Nanobody design against archaeal elongation factor 1-beta

Target, archaeal elongation factor 1-beta: MSSGGGRVYVVARVFPKGIEVNLEELKKKIGEVLPKEFQLVKIEEEPIAFGLKALKVHVVIPEETTGGTEPLERAISSIDDVSQVEVIYITRMFV

Starting nanobody: EVQLVESGGGVVQPGGSLRLSCAASGSTSDIVAMYWYRQAAGIERELIATIFVNGSTEYVDSVKGRFTISRDNSENTMYLQMNSLRAEDTGLYYCAAETFRPYELRGYWGQGTLVTVSS

Co-folded model of the target and the binder:
């Protein structure tokens, strides 16, 4: 349990480089690259067009995280198969 | 919306065990996290355990190794297995949950179940 601070719920949309990217492998890589203090909640597939899907990645991060969502975005963007990361929702958690 | 009902509280001797249940109903498919809190007399409610929809768990240090949070396959009932109970574990235990519907996070609380650890 993180001490002393609140937590923030973040949804990031992750665009793979192309339709050839194996989404199950990408989901695994996303879980592996996250900082230890970030908690992966779930990953959903979102159809975009013509067989291409984005991933919606739900993550809980400490409110005091230096740079806000930047470390999350940087970690996911470091994956070779990722073309773009977009934070689409952020809110302070209720509890 | 989600309704939460706790059960399983009672009186137990130090060193004993109890299993608490939290039955969830309503829009349970929207639940992204569930929690156990406890509140001793005169003290603010404290978060003690979390289970996320992906199965990951977190615990406060004072209960690690003694308490286990879990849920059944239907994800409608969460449990707290409490072992090696101590007098300081006495309190009112609450279930809580958070739901996410795009794009709205909401929180819900149960009414609480009393745990008394006494000799």
């Amino acid at each position: 349990m993180s001490s002393g601070g609140g937590r923030v719920y973040v949804v990031a949309r992750v665009f793979p480089k192309g339709i050839e990217v194996n989404l199950e492998e990408l989901k695994k890589k996303i879980g592996e690259v996250l900082p230890k203090e970030f908690q992966l909640v779930k990953i959903e597939e979102e159809p975009i067009a013509f067989g291409l899907k984005a991933l919606k990645v739900h993550v809980v991060i400490p409110e005091e995280t230096t740079g806000g969502t930047e470390p999350l975005e940087r970690a996911i963007s470091s994956i070779d198969d990722v073309s773009q990361v977009e934070v689409i929702y952020i809110t302070r958690m209720f509890v | 919306e989600v309704q939460l009902v706790e059960s399983g509280g009672g009186v137990v001797q130090p060193g004993g065990s109890l299993r608490l249940s939290c039955a969830a109903s309503g829009s349970t498919s929207d639940i992204v996290a569930m929690y156990w809190y406890r509140q001793a007399a005169g003290i603010e409610r404290e978060l003690i355990a979390t289970i996320f929809v992906n199965g990951s768990t977190e615990y406060v240090d004072s209960v690690k190794g003694r308490f286990t949070i879990s849920r059944d396959n239907s994800e409608n009932t969460m449990y707290l297995q409490m072992n090696s109970l101590r007098a300081e574990d006495t309190g009112l235990y609450y279930c809580a949950a958070e739901t996410f519907r795009p794009y709205e996070l909401r929180g819900y609380w149960g009414q609480g179940t009393l745990v008394t650890v006494s000799s």

The site spans target strands bearing Arg7, Tyr9, Val11, Gln39 to Val41, His58 and Tyr89, plus the tail from Met93 to Val95. The binder's CDR2 loop lies by Arg7 and Gln39, while CDR3 covers Tyr9, Tyr89 and the tail. Every structure and effect here comes from prediction rather than measurement. Substitutions are always in the binder, and the residues they touch are the target's. Each variant is built on the best design so far, the baseline.

The first variant takes Asn54 to Ser, Ser56 to Gly and Glu104 to Gln. Asn54 hydrogen-bonds to the Leu40 backbone and touches Val41, Ser56 bonds to Gln39, and Glu104 grazes Tyr89. The prediction is essentially no change, so the baseline stays. Ser54 keeps the old contacts and adds a bond to Gln39, perhaps offsetting the one Gly56 loses.

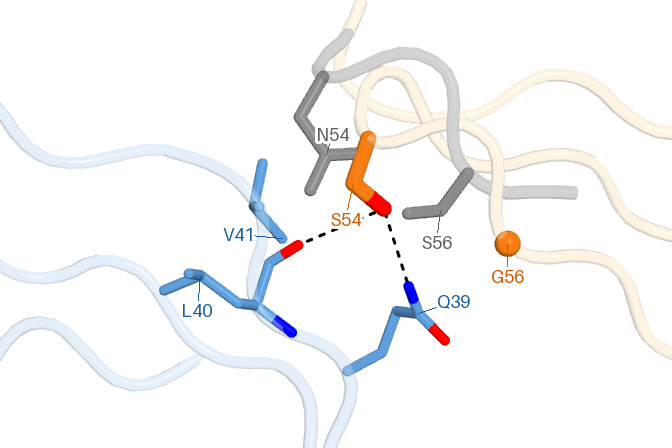
Asn54 to Ser and Ser56 to Gly, old side chains gray and new orange, with target Gln39, Leu40 and Val41 in blue. Here and below, any dashes link polar atoms that lie close in one sampled model; the text counts only contacts that most of the models share.

Next come Asn54 to Thr, Pro102 to Asp and Gly107 to Leu. Asn54 meets Leu40 and Val41, Pro102 has no lasting contact, and Gly107 grazes Phe94. This binder is predicted to grip better and becomes the baseline. Thr54 bonds to Gln39, Asp102 stays free, Leu107 rests on Phe94, and binder Tyr103 gains a bond to Lys56. Covering the nonpolar Phe94 ring may help, though no substitution is isolated.

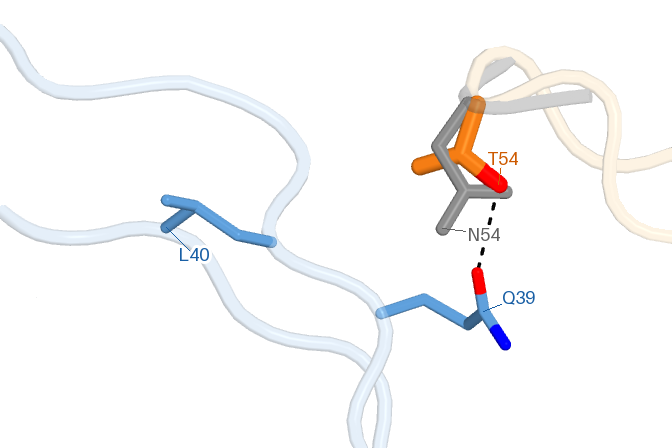
Asn54 to Thr by target Gln39 and Leu40, with the old binder laid onto the new pose.

Phe100 to His, Tyr103 to His and Leu105 to Asp change CDR3. Phe100 sits among Tyr9, Val11, His58 and Tyr89, Tyr103 bonds to Lys56 and Tyr89, and Leu105 touches Tyr9, Thr91, Met93 and Phe94. The binder ends up binding far worse in the model. It cannot be placed reliably, plausibly because polar side chains suit this largely nonpolar patch poorly.

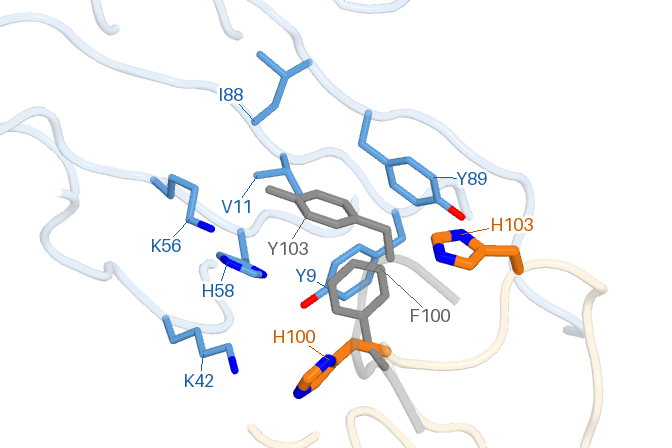
Phe100 and Tyr103 to His, laid onto the earlier pose near target Tyr9, Lys56 and Tyr89.

Val32 to Trp changes a CDR1 residue resting on Tyr9. As modeled, it appears to impair binding severely. No dependable pose emerges, and the large indole ring may simply lack room.

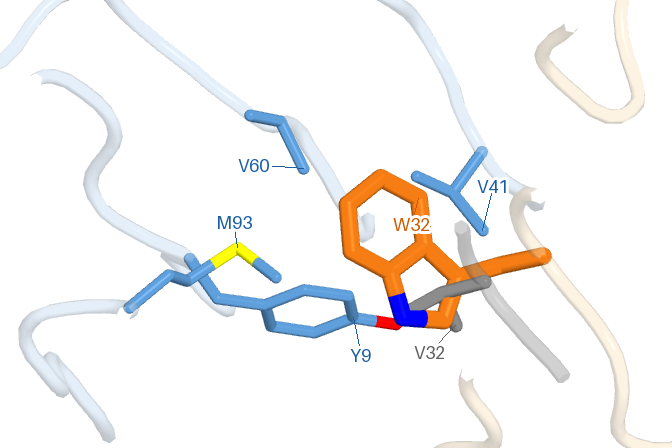
Val32 to Trp near target Tyr9, Val41, Val60 and Met93.

Thr54 to Leu replaces a hydrogen-bond partner of Gln39. Per the model, it probably boosts affinity, and it is carried forward. Leu54 lies against Leu40, and binder Leu107 now also reaches Val95. Nonpolar contact here seems to repay the lost bond.

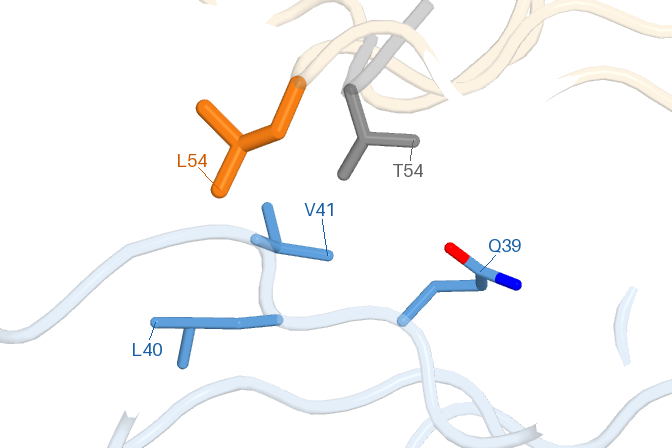
Thr54 to Leu beside target Gln39, Leu40 and Val41.

The binder is altered by Thr50 to Gln, Glu98 to Lys and Phe100 to Met. Thr50 grazes Arg7, Glu98 lies along Met93 and Phe94, and Phe100 occupies the patch around Val11. The predicted grip is greatly loosened. Gln50 touches Met1 and Lys98 still bonds to the Phe94 backbone, but Met100 misses Val11 and His58. The lost ring or the reversed charge could be responsible.

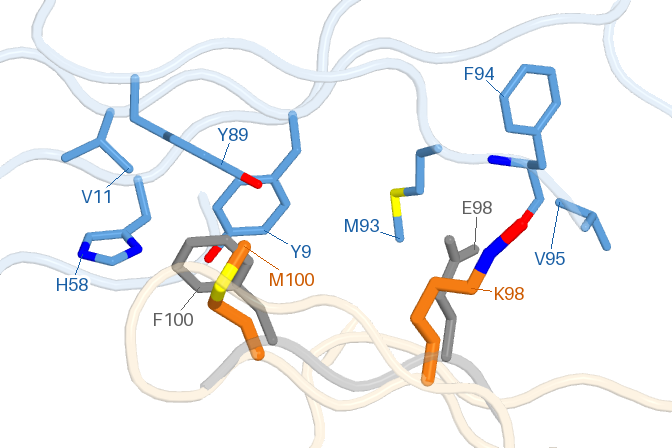
Phe100 to Met and Glu98 to Lys with target Tyr9, Val11, His58 and Phe94.

Another variant takes Tyr35 to Trp, Tyr103 to Lys and Arg106 to Met. Tyr35 touches Val95, Tyr103 bonds to Lys56 and Tyr89, and Arg106 brushes Phe94. The prediction is a regression from the baseline. Trp35 adds Met93 and Met106 remains peripheral. Lys103 keeps Tyr89 but loses the bond to Lys56, whose like charge may repel it.

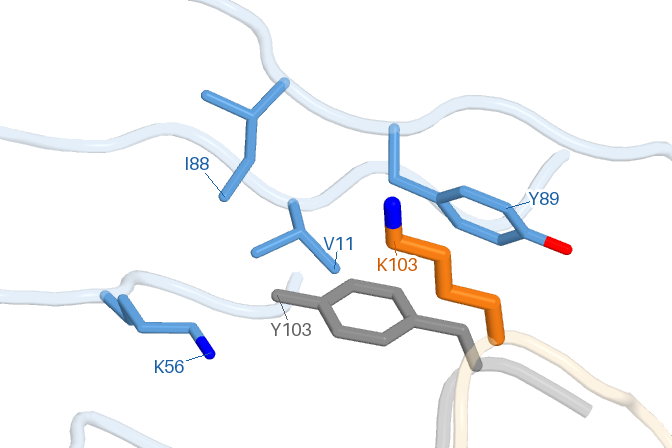
Tyr103 to Lys near target Lys56, Ile88 and Tyr89.

Tyr35 to Phe, Phe52 to Tyr and Glu58 to Phe come together. Tyr35 meets Val95, Phe52 touches Arg7, Gln39 and Val60, and Glu58 forms a salt bridge with Arg7. This binder is predicted to grip far worse. Phe35 retains Val95, but Tyr52 leaves Arg7 and Phe58 only brushes it. Depriving that arginine of its charged partner is a likely cost.

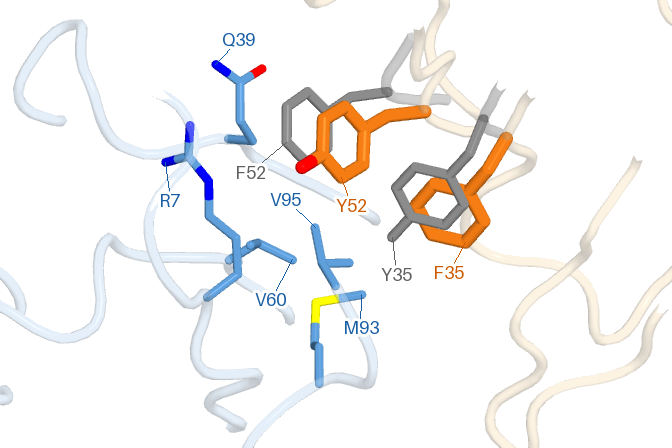
Phe52 to Tyr and Tyr35 to Phe with target Arg7, Gln39, Val60 and Val95.

Leu54 to Thr, Ser56 to Ala and Leu107 to Gly change residues that meet Leu40, Gln39 and the tail, respectively. The binder ends up with far worse computed binding. Thr54 bonds to Gln39, which Ala56 cannot do, and Gly107 scarcely reaches Phe94. Removing both leucines probably sacrifices useful nonpolar contact.

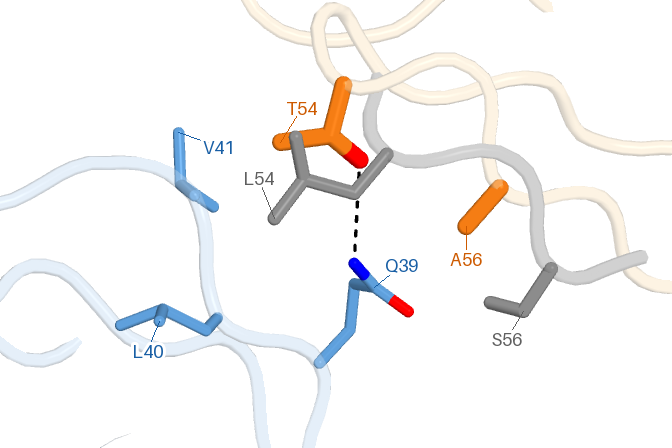
Leu54 to Thr and Ser56 to Ala beside target Gln39, Leu40 and Val41.

Tyr103 to Trp, Leu105 to Val and Leu107 to Trp follow. Tyr103 bonds to Lys56, Leu105 stretches from Tyr9 to Phe94, and Leu107 covers Phe94 and Val95. The modeled combination appears to weaken binding sharply. Trp103 touches Val11 but drops the Lys56 bond, Val105 only skims Tyr9 and Thr91, and Trp107 misses Val95. Valine may be too short, while the larger rings may disturb the fit.

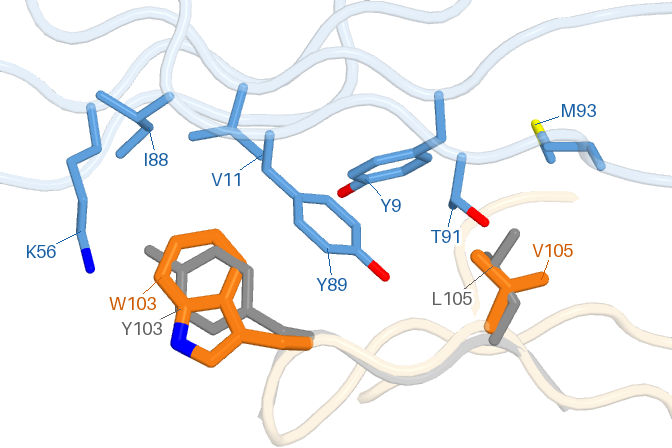
Tyr103 to Trp and Leu105 to Val with target Tyr9, Lys56, Tyr89 and Thr91.

Leu54 to Ile, Phe100 to Tyr and Leu107 to His alter residues on Leu40, the Val11 patch and the tail, respectively. Per the model, they probably lower affinity greatly. With no trustworthy pose, contacts cannot explain why, although burying a new hydroxyl at position 100 could be costly.

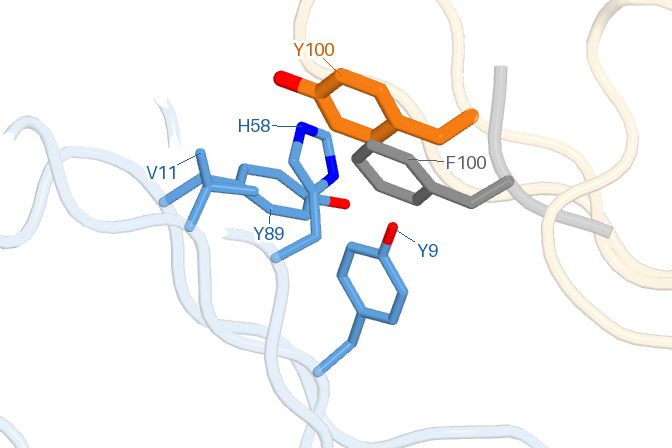
Phe100 to Tyr among target Tyr9, Val11, His58 and Tyr89.

The binder is altered by Phe52 to Ile, replacing the ring against Arg7, Gln39 and Val60. Its predicted grip is much loosened. Ile52 keeps only Gln39, and neighboring binder Val53 loses Val41. A broad, flat side chain seems necessary to span these strands.

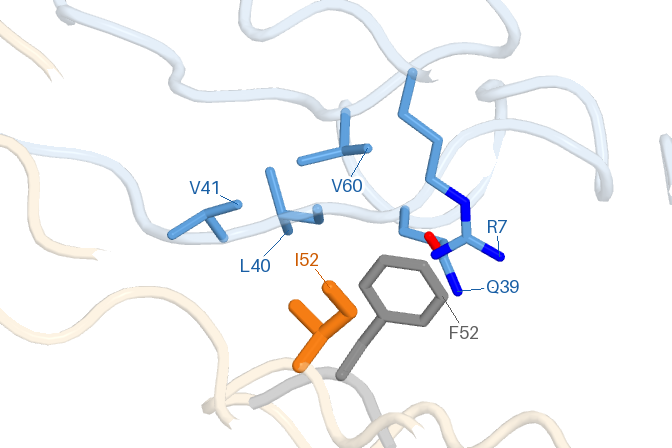
Phe52 to Ile with target Arg7, Gln39, Val41 and Val60.

Leu54 to Phe changes the side chain lying on Leu40. The prediction is a large regression from the baseline. Phe54 touches Gln39, Leu40 and Val41, while binder Leu107 loses Val95. The added local contacts do not explain the drop, but the bulky ring may shift the binder's seating.

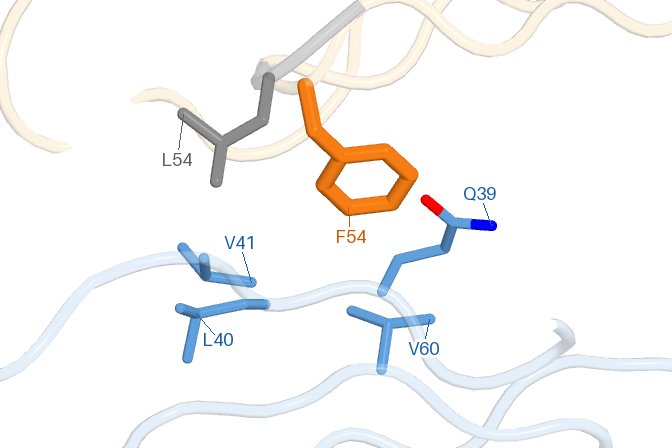
Leu54 to Phe beside target Gln39, Leu40, Val41 and Val60.

Next are Val53 to Thr, Arg106 to Lys and Leu107 to Gln. Val53 touches Val41, Arg106 brushes Phe94, and Leu107 covers Phe94 and Val95. This binder is expected to grip worse. Thr53 hardly meets Val41, Lys106 has no lasting contact, and Gln107 keeps only Phe94. Polar groups probably match these nonpolar partners less well.

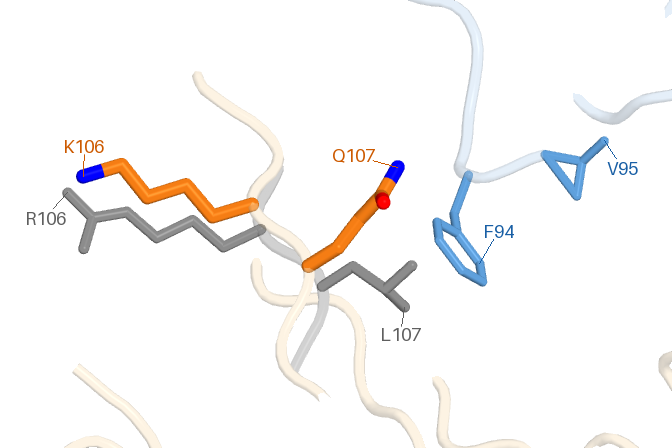
Leu107 to Gln and Arg106 to Lys near target Phe94 and Val95.

A further variant takes Tyr35 to Met, Phe52 to Gln and Phe100 to Ile. Tyr35 touches Val95, Phe52 meets Arg7, Gln39 and Val60, and Phe100 sits on the Val11 patch. Computed binding ends up far worse. Met35 keeps Val95, but Gln52 loses Val60 and Ile100 loses Val11 and His58, suggesting that the two phenylalanine rings provide needed reach.

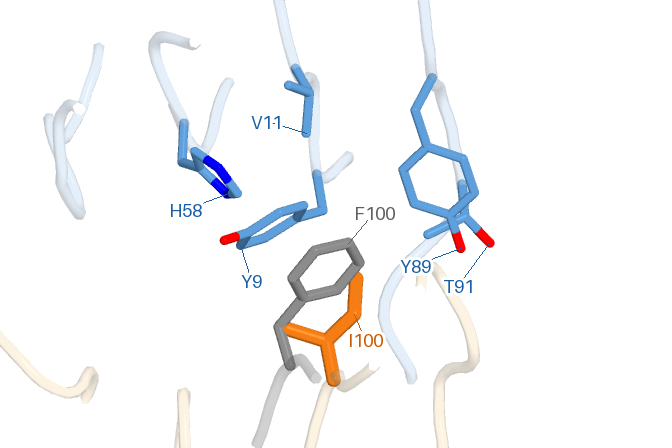
Phe100 to Ile among target Tyr9, Val11, His58 and Tyr89.

Thr28 to Ile, Leu54 to Ser and Leu105 to Met come together. Thr28 has no lasting contact, Leu54 meets Leu40, and Leu105 touches Tyr9, Thr91, Met93 and Phe94. As modeled, the combination appears to enhance binding, and it becomes the baseline. Ile28 stays free, Ser54 bonds to Gln39, Met105 keeps leucine's partners, and binder Glu98 regains a bond to the Val95 backbone that the starting design has. Flexible methionine may fit more easily, but the credit cannot be assigned.

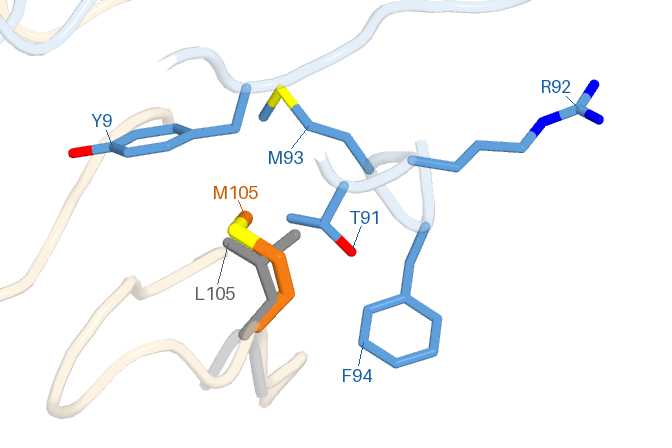
Leu105 to Met with target Tyr9, Thr91, Met93 and Phe94.

Phe52 to Met, Glu98 to Asp and Tyr103 to Met follow. Phe52 touches Arg7 and Gln39, Glu98 bonds to the tail's backbone, and Tyr103 bonds to Lys56 and Tyr89. Per the model, these substitutions probably lower affinity sharply. Met52 touches only Val60, Asp98 just skims the tail, and Met103 makes neither hydrogen bond. Aspartate may be too short to reach the backbone, and the lost rings may add to the cost.

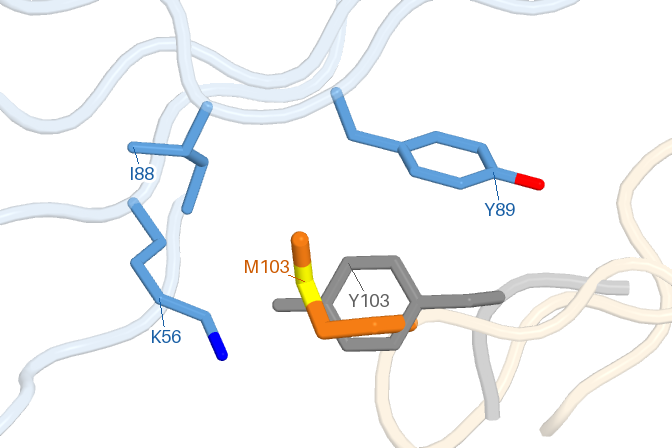
Tyr103 to Met near target Lys56, Ile88 and Tyr89.

The binder is altered by Ser56 to Pro, Tyr59 to Asp and Tyr103 to Val. Ser56 bonds to Gln39, Tyr59 pairs backbones with Met1, and Tyr103 bonds to Lys56 and Tyr89. The predicted grip is greatly loosened. Pro56 and Val103 still touch Gln39 and Tyr89, but all those bonds vanish, which likely contributes.

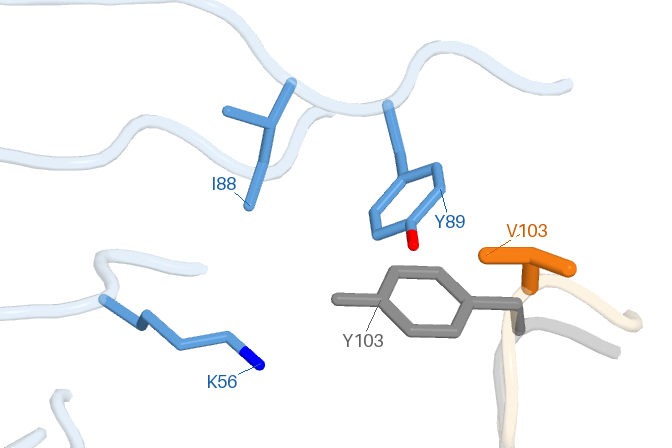
Tyr103 to Val near target Lys56, Ile88 and Tyr89.

The best design carries Ile28, Ser54, Asp102, Met105 and Leu107, and is predicted to bind far better than the start: EVQLVESGGGVVQPGGSLRLSCAASGSISDIVAMYWYRQAAGIERELIATIFVSGSTEYVDSVKGRFTISRDNSENTMYLQMNSLRAEDTGLYYCAAETFRDYEMRLYWGQGTLVTVSS

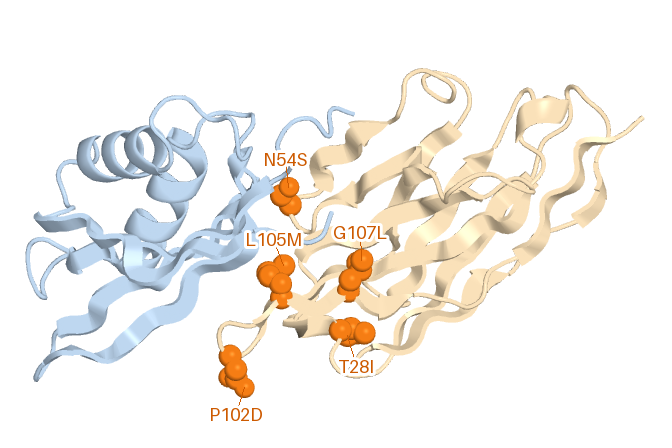
The final complex, target pale blue and binder pale orange, with side chains that differ from the start as orange spheres.

The predictions favor a binder with Phe52 across target Arg7 and Gln39, Phe100 on the Val11 patch, and Tyr103 between target Lys56 and Tyr89. Against the target's tail they favor binder Glu98 for backbone bonds and nonpolar Met105 and Leu107, while Glu58 pairs with target Arg7. Position 54 accommodates leucine or a small hydrogen-bonding residue. Single substitutions argue against bulky rings at 32 and 54 and against isoleucine at 52. Combined substitutions argue, less directly, against shortening 98 or 105, replacing the CDR3 rings, or setting polar groups on the target's nonpolar surface.